Antibody Fv variants against Microvirga dodecin

The target is dodecin from Microvirga: MSIVKMVELSSQSTSSWEDATRQAVERASQSLRNIRSVWVKEFEAVVENEQVTQFRVVLKVAFQLEEGTSARSTRSMGSEEIQGLE

The starting Fv, numbered sequentially along each chain: VH: QVQLVESGGGVVRPGRSLRLSCAASGFTFSNYSMNWVRQAPGKGLEWVAYIRYNGSEKYYRDSVKGRFTISRDDSKNTLYLQMNSLRTEDTAVYYCARQGSIDDNLYIQNGGMGVWGLGTTVTVSS VL: DIVMTQSPLSLSVTPGEPASISCRSSQSLDEPDSDVFVDWYLQKPGHSPQLLIYLDYLRASGVPDRFSGSGSGTEYTLKISRVEAEDVGVYYCMQSGDYPSTFGQGTKLEIK

All structures and binding outcomes here are computational predictions, and none has been measured.

Trial 1 makes heavy S101T/N105D in CDR-H3. Heavy S101 has no stable contact with the target, and heavy N105 only grazes target S10, S11 and Q12. The modelled interface is essentially unchanged, so the starting design remains the current lead. The threonine finds no partner, and the aspartate only brushes target S10 and R27, forming no salt bridge with the arginine.

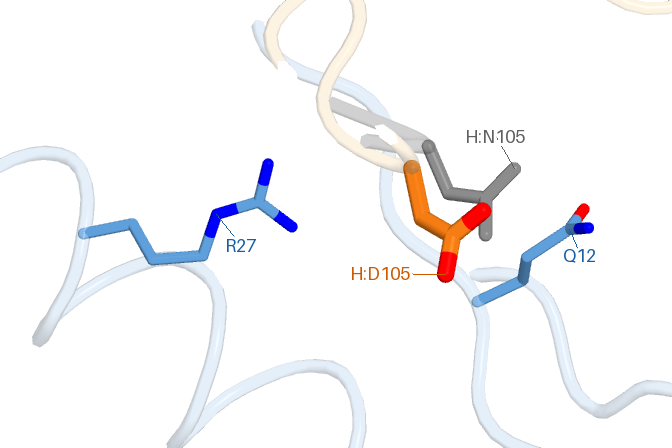
Heavy N105D with target Q12 and R27, showing the old side chain in gray, the new one in orange and target residues in blue. The close-ups each come from a single predicted structure, whose polar contacts are dashed; some don't hold up in repeat predictions, and the text doesn't count them.

Trial 2, heavy Y53F, removes the hydroxyl from a CDR-H2 tyrosine that hydrogen-bonds to target E42. By the model, this variant is more likely to bind, and it becomes the current lead. The pose shifts, the phenylalanine lies against target R56 and V58, and light Y57 gains packing with target L65. A valine and the aliphatic stem of an arginine offer a nonpolar surface, which probably serves the ring better than the hydrogen bond did.

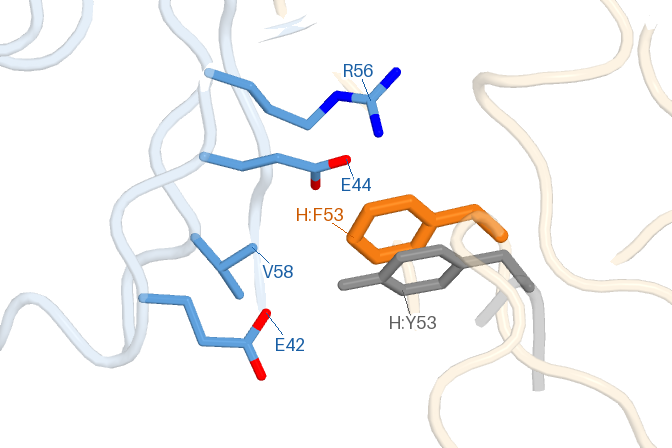
Heavy Y53F with target E42, E44, R56 and V58.

Trial 3 is heavy I102L, at a CDR-H3 isoleucine with no consistent target contact. The modelled interface improves, and the mutation is carried forward. In a shifted pose, the leucine meets target L9 and L32. Heavy R52 and F53 gain packing with target V58 and S10, respectively, while heavy N31 and N110 lose contacts. Moving the branch one carbon farther from the backbone may let an equally large side chain fit against the two target leucines.

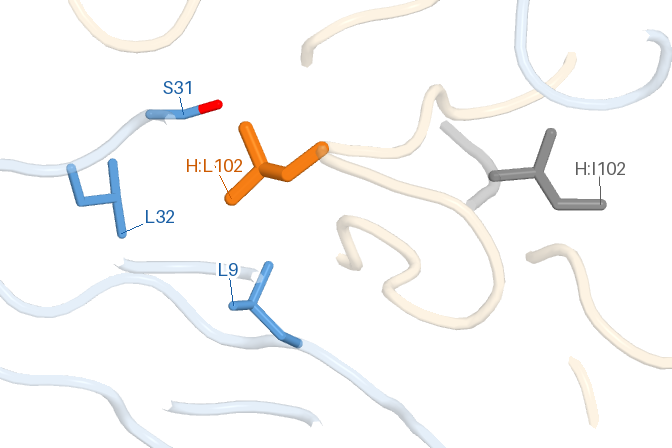
Heavy I102L with target L9, S31 and L32, the old binder superimposed on the new pose.

Trial 4 makes light R59L in CDR-L2. The arginine hydrogen-bonds to the backbone of target A71, pairs its main chain with target R72, and rests against target R72 and S73. By the model, binding is about as likely as before, and the current lead stays. The leucine keeps none of these contacts, suggesting that this stretch of the target contributes little.

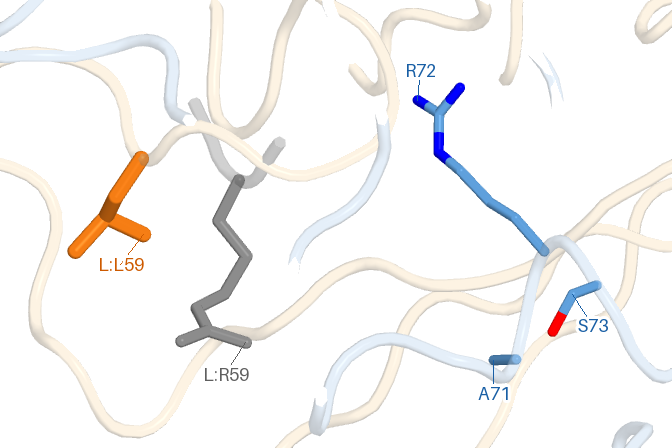
Light R59L with target A71, R72 and S73.

Trial 5, light Y57I, replaces a CDR-L2 tyrosine that lies across target L65, S70, A71 and R72 and shares a backbone hydrogen bond with the last of these. The modelled interface holds level, and the mutation is not kept. The isoleucine retains only target L65. Elsewhere, heavy D103 gains a salt bridge to target R27 as heavy D104 loses its bond there, and heavy N110 regains target M6 and V7. Either these changes offset one another or the lost contacts matter little.

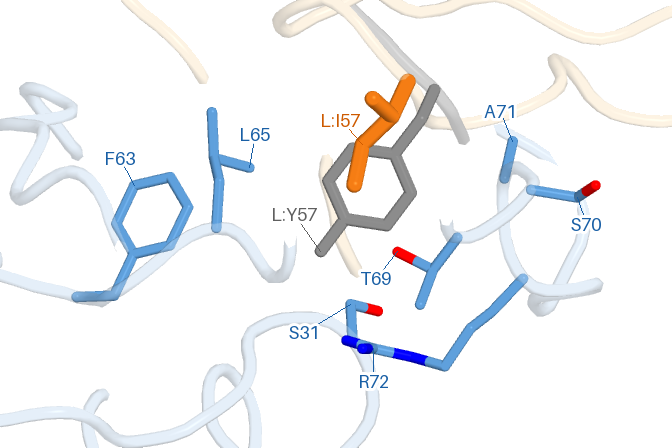
Light Y57I with target residues including L65, S70, A71 and R72.

Trial 6 is heavy F53G, removing the ring that sits against target S10, R56 and V58. The modelled interface deteriorates sharply, and the current lead keeps its phenylalanine. The variant cannot be placed reliably on the target, so its contacts cannot be read. Lost nonpolar packing is a likely cause, perhaps compounded by a more flexible loop.

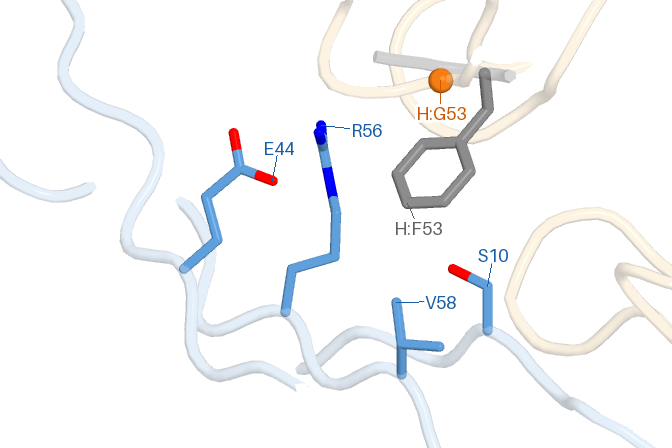
Heavy F53G with target S10, E44, R56 and V58.

Trial 7 combines heavy G114D with light D33G. The CDR-H3 glycine only skims target Q83, while the CDR-L1 aspartate leans on target M6. The pair is more likely to bind, by the model, and both mutations enter the current lead. Heavy D114 has no lasting contact, but light G33 makes a main-chain hydrogen bond with target V4. The pose shifts, and heavy N110 now packs against target V7 and bonds to the backbone of target M6 and E8. Light D35 also no longer sits near the like charge of target E8. Glycine may help the loop settle along this strand, although neither mutation is tested alone and neither can take the credit.

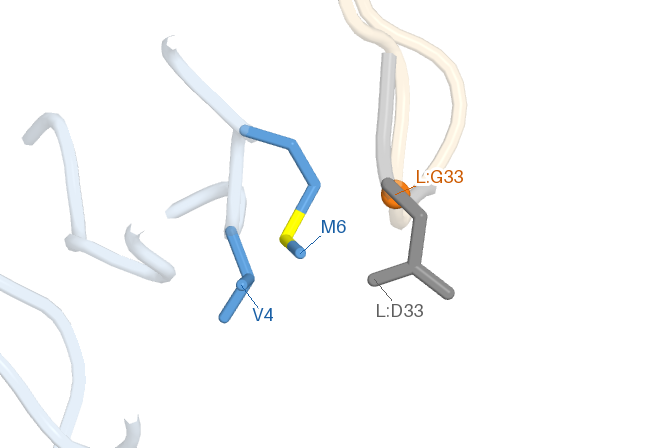
Light D33G with target V4 and M6.

Trial 8, heavy F53Q, puts a polar amide in place of the ring touching target S10, R56 and V58. By the model, the variant is less likely to bind, and it is set aside. The glutamine hydrogen-bonds to target S10 and still lies against target R56, but loses target V58. As with tyrosine, a hydrogen bond here seems a poor substitute for nonpolar contact with the valine.

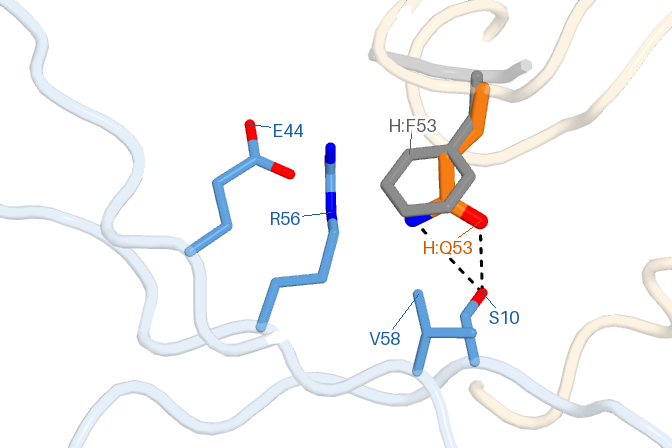
Heavy F53Q with target S10, E44, R56 and V58.

Trial 9 makes light S34T/Y54D. The CDR-L1 serine pairs its backbone with target M6, and the framework tyrosine has no regular target contact. The modelled interface comes out about even, leaving the current lead in place. The threonine only grazes target K5 and M6, and the aspartate finds no partner. The backbone bonds from light positions 33 and 34 are both lost, while light D35 gains a salt bridge to target K60, which may compensate.

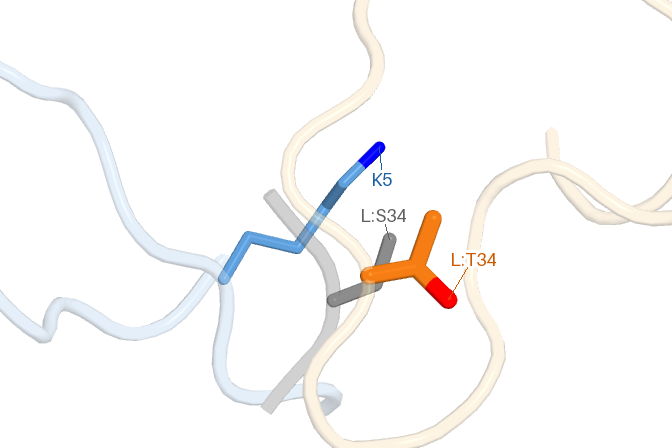
Light S34T with target K5.

Trial 10 is light S101Y, at a CDR-L3 serine that does not engage the target. The predicted chance of binding hardly moves, and the serine stays. Although the pose shifts, the tyrosine makes no stable contact either, presumably because the target is out of reach.

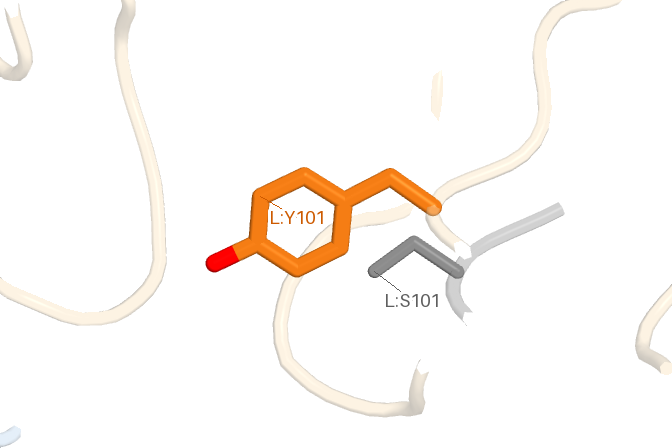
Light S101Y, with no target residue near enough to draw.

Trial 11, heavy S30V, changes a CDR-H1 residue whose backbone hydrogen-bonds to target R56. The modelled interface is much the same, and the current lead stands. Valine makes the same bond, as is reasonable for a contact that uses only the binder's main chain.

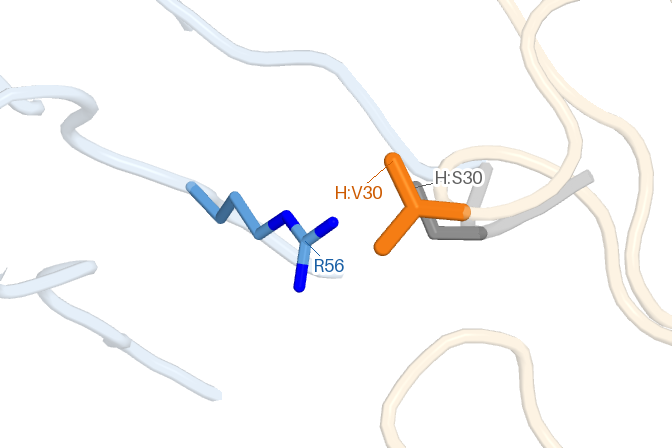
Heavy S30V with target R56.

Trial 12 makes heavy D103S in CDR-H3, where the aspartate has glancing contact with target R27 and Q30. By the model, binding is neither more nor less likely, and the mutation is dropped. The serine still brushes target R27, so the negative charge appears to add little in this pose.

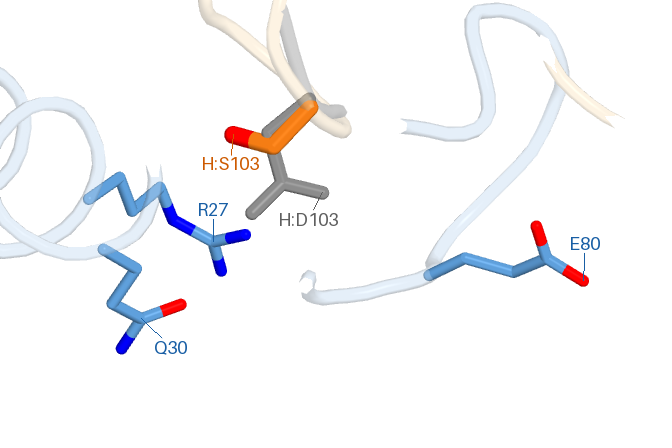
Heavy D103S with target R27, Q30 and E80.

Trial 13 is light D35Y, at a CDR-L1 aspartate resting on target M6. The modelled interface shows no clear change, and the current lead is retained. The tyrosine keeps that contact and adds packing and a hydrogen bond with target K60. However, the pose shifts and heavy N110 loses its packing with target E8, so gains and losses may cancel.

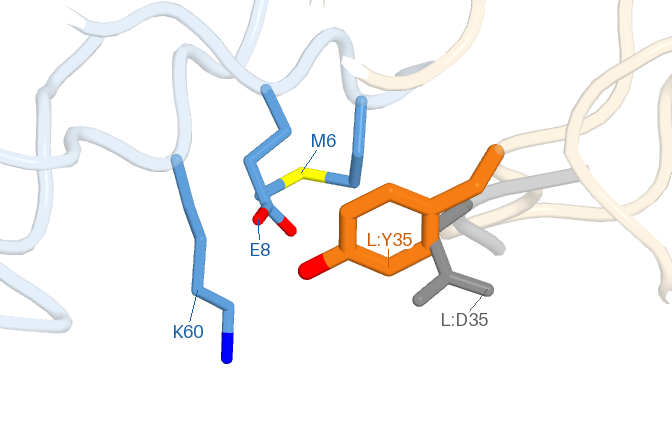
Light D35Y with target M6, E8 and K60.

Trial 14, light S34W, replaces the serine whose main chain bonds to that of target M6. The variant is far less likely to bind, by the model, and is not carried forward. The tryptophan only skims target I3 and K5, the pose moves, and heavy N110 loses its bond to target M6 and its packing with target V7 and E8. Threonine also gave up the serine's backbone bond, at no evident cost, so the likelier cause is the bulky indole displacing the binder from the strand.

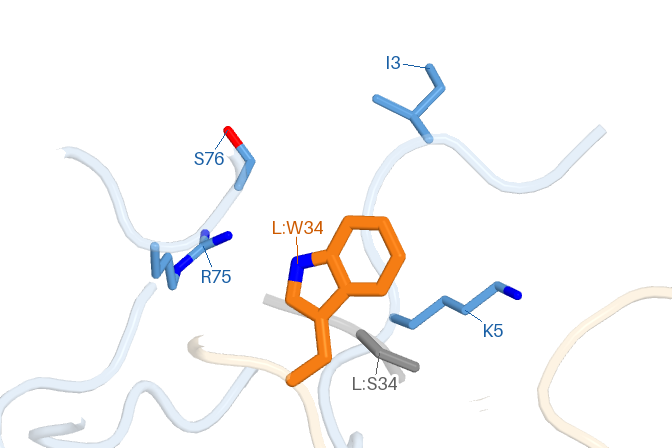
Light S34W with target I3, K5, R75 and S76, the old binder superimposed on the new pose.

Trial 15 pairs heavy D104N with light S61T. The CDR-H3 aspartate bonds through its backbone to target R27, and the CDR-L2 serine has no settled contact. The modelled interface is comparable to that of the current lead, and neither mutation is kept. The asparagine preserves the bond and touches target G78, while the threonine hydrogen-bonds to the backbone of target R75. Contacts toward the target's C-terminus again seem to count for little.

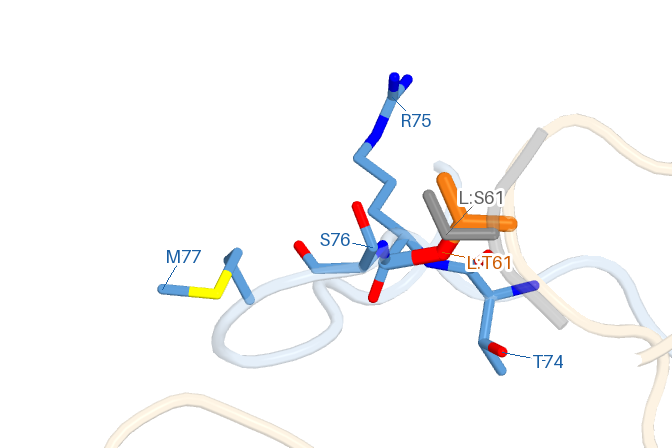
Light S61T with target T74, R75, S76 and M77.

The best design overall carries heavy Y53F/I102L/G114D and light D33G. By the model it is far more likely to bind than the start, and its interface is predicted with confidence.

Its sequence is: VH: QVQLVESGGGVVRPGRSLRLSCAASGFTFSNYSMNWVRQAPGKGLEWVAYIRFNGSEKYYRDSVKGRFTISRDDSKNTLYLQMNSLRTEDTAVYYCARQGSLDDNLYIQNGGMDVWGLGTTVTVSS VL: DIVMTQSPLSLSVTPGEPASISCRSSQSLDEPGSDVFVDWYLQKPGHSPQLLIYLDYLRASGVPDRFSGSGSGTEYTLKISRVEAEDVGVYYCMQSGDYPSTFGQGTKLEIK

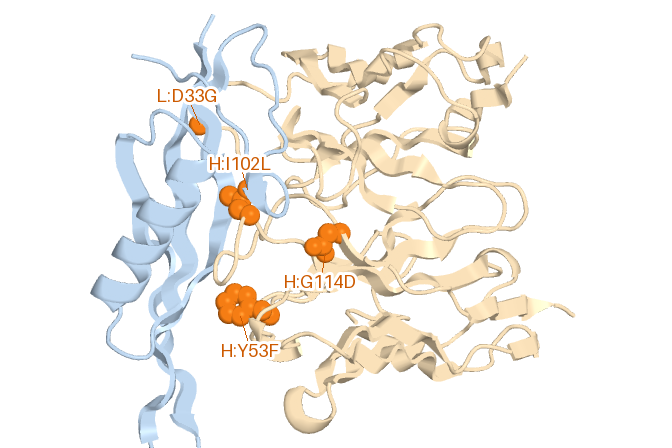
The final complex, with the target in pale blue, the binder in pale orange and side chains that differ from the start as orange spheres.

The predictions favor a binder that follows the target strand from V4 to Q12, with backbone hydrogen bonds from CDR-L1 and from heavy Y107 and Q109, flanked by nonpolar packing. The clearest preferences are phenylalanine at heavy 53, against target R56 and V58, and leucine at heavy 102, against target L9, S31 and L32. Heavy L106 packs between target L9 and the helix, light F37 covers target K5 to V7 and F63, and heavy R52 forms salt bridges with target E8 and E42, though none of these three is varied. Glycine at light 33 is favored together with aspartate at heavy 114, and light 34 does best with a small side chain such as serine or threonine. The predictions argue against glycine or a polar tip at heavy 53 and against tryptophan-sized bulk at light 34, and they offer little reward for added contacts with the target's C-terminal stretch.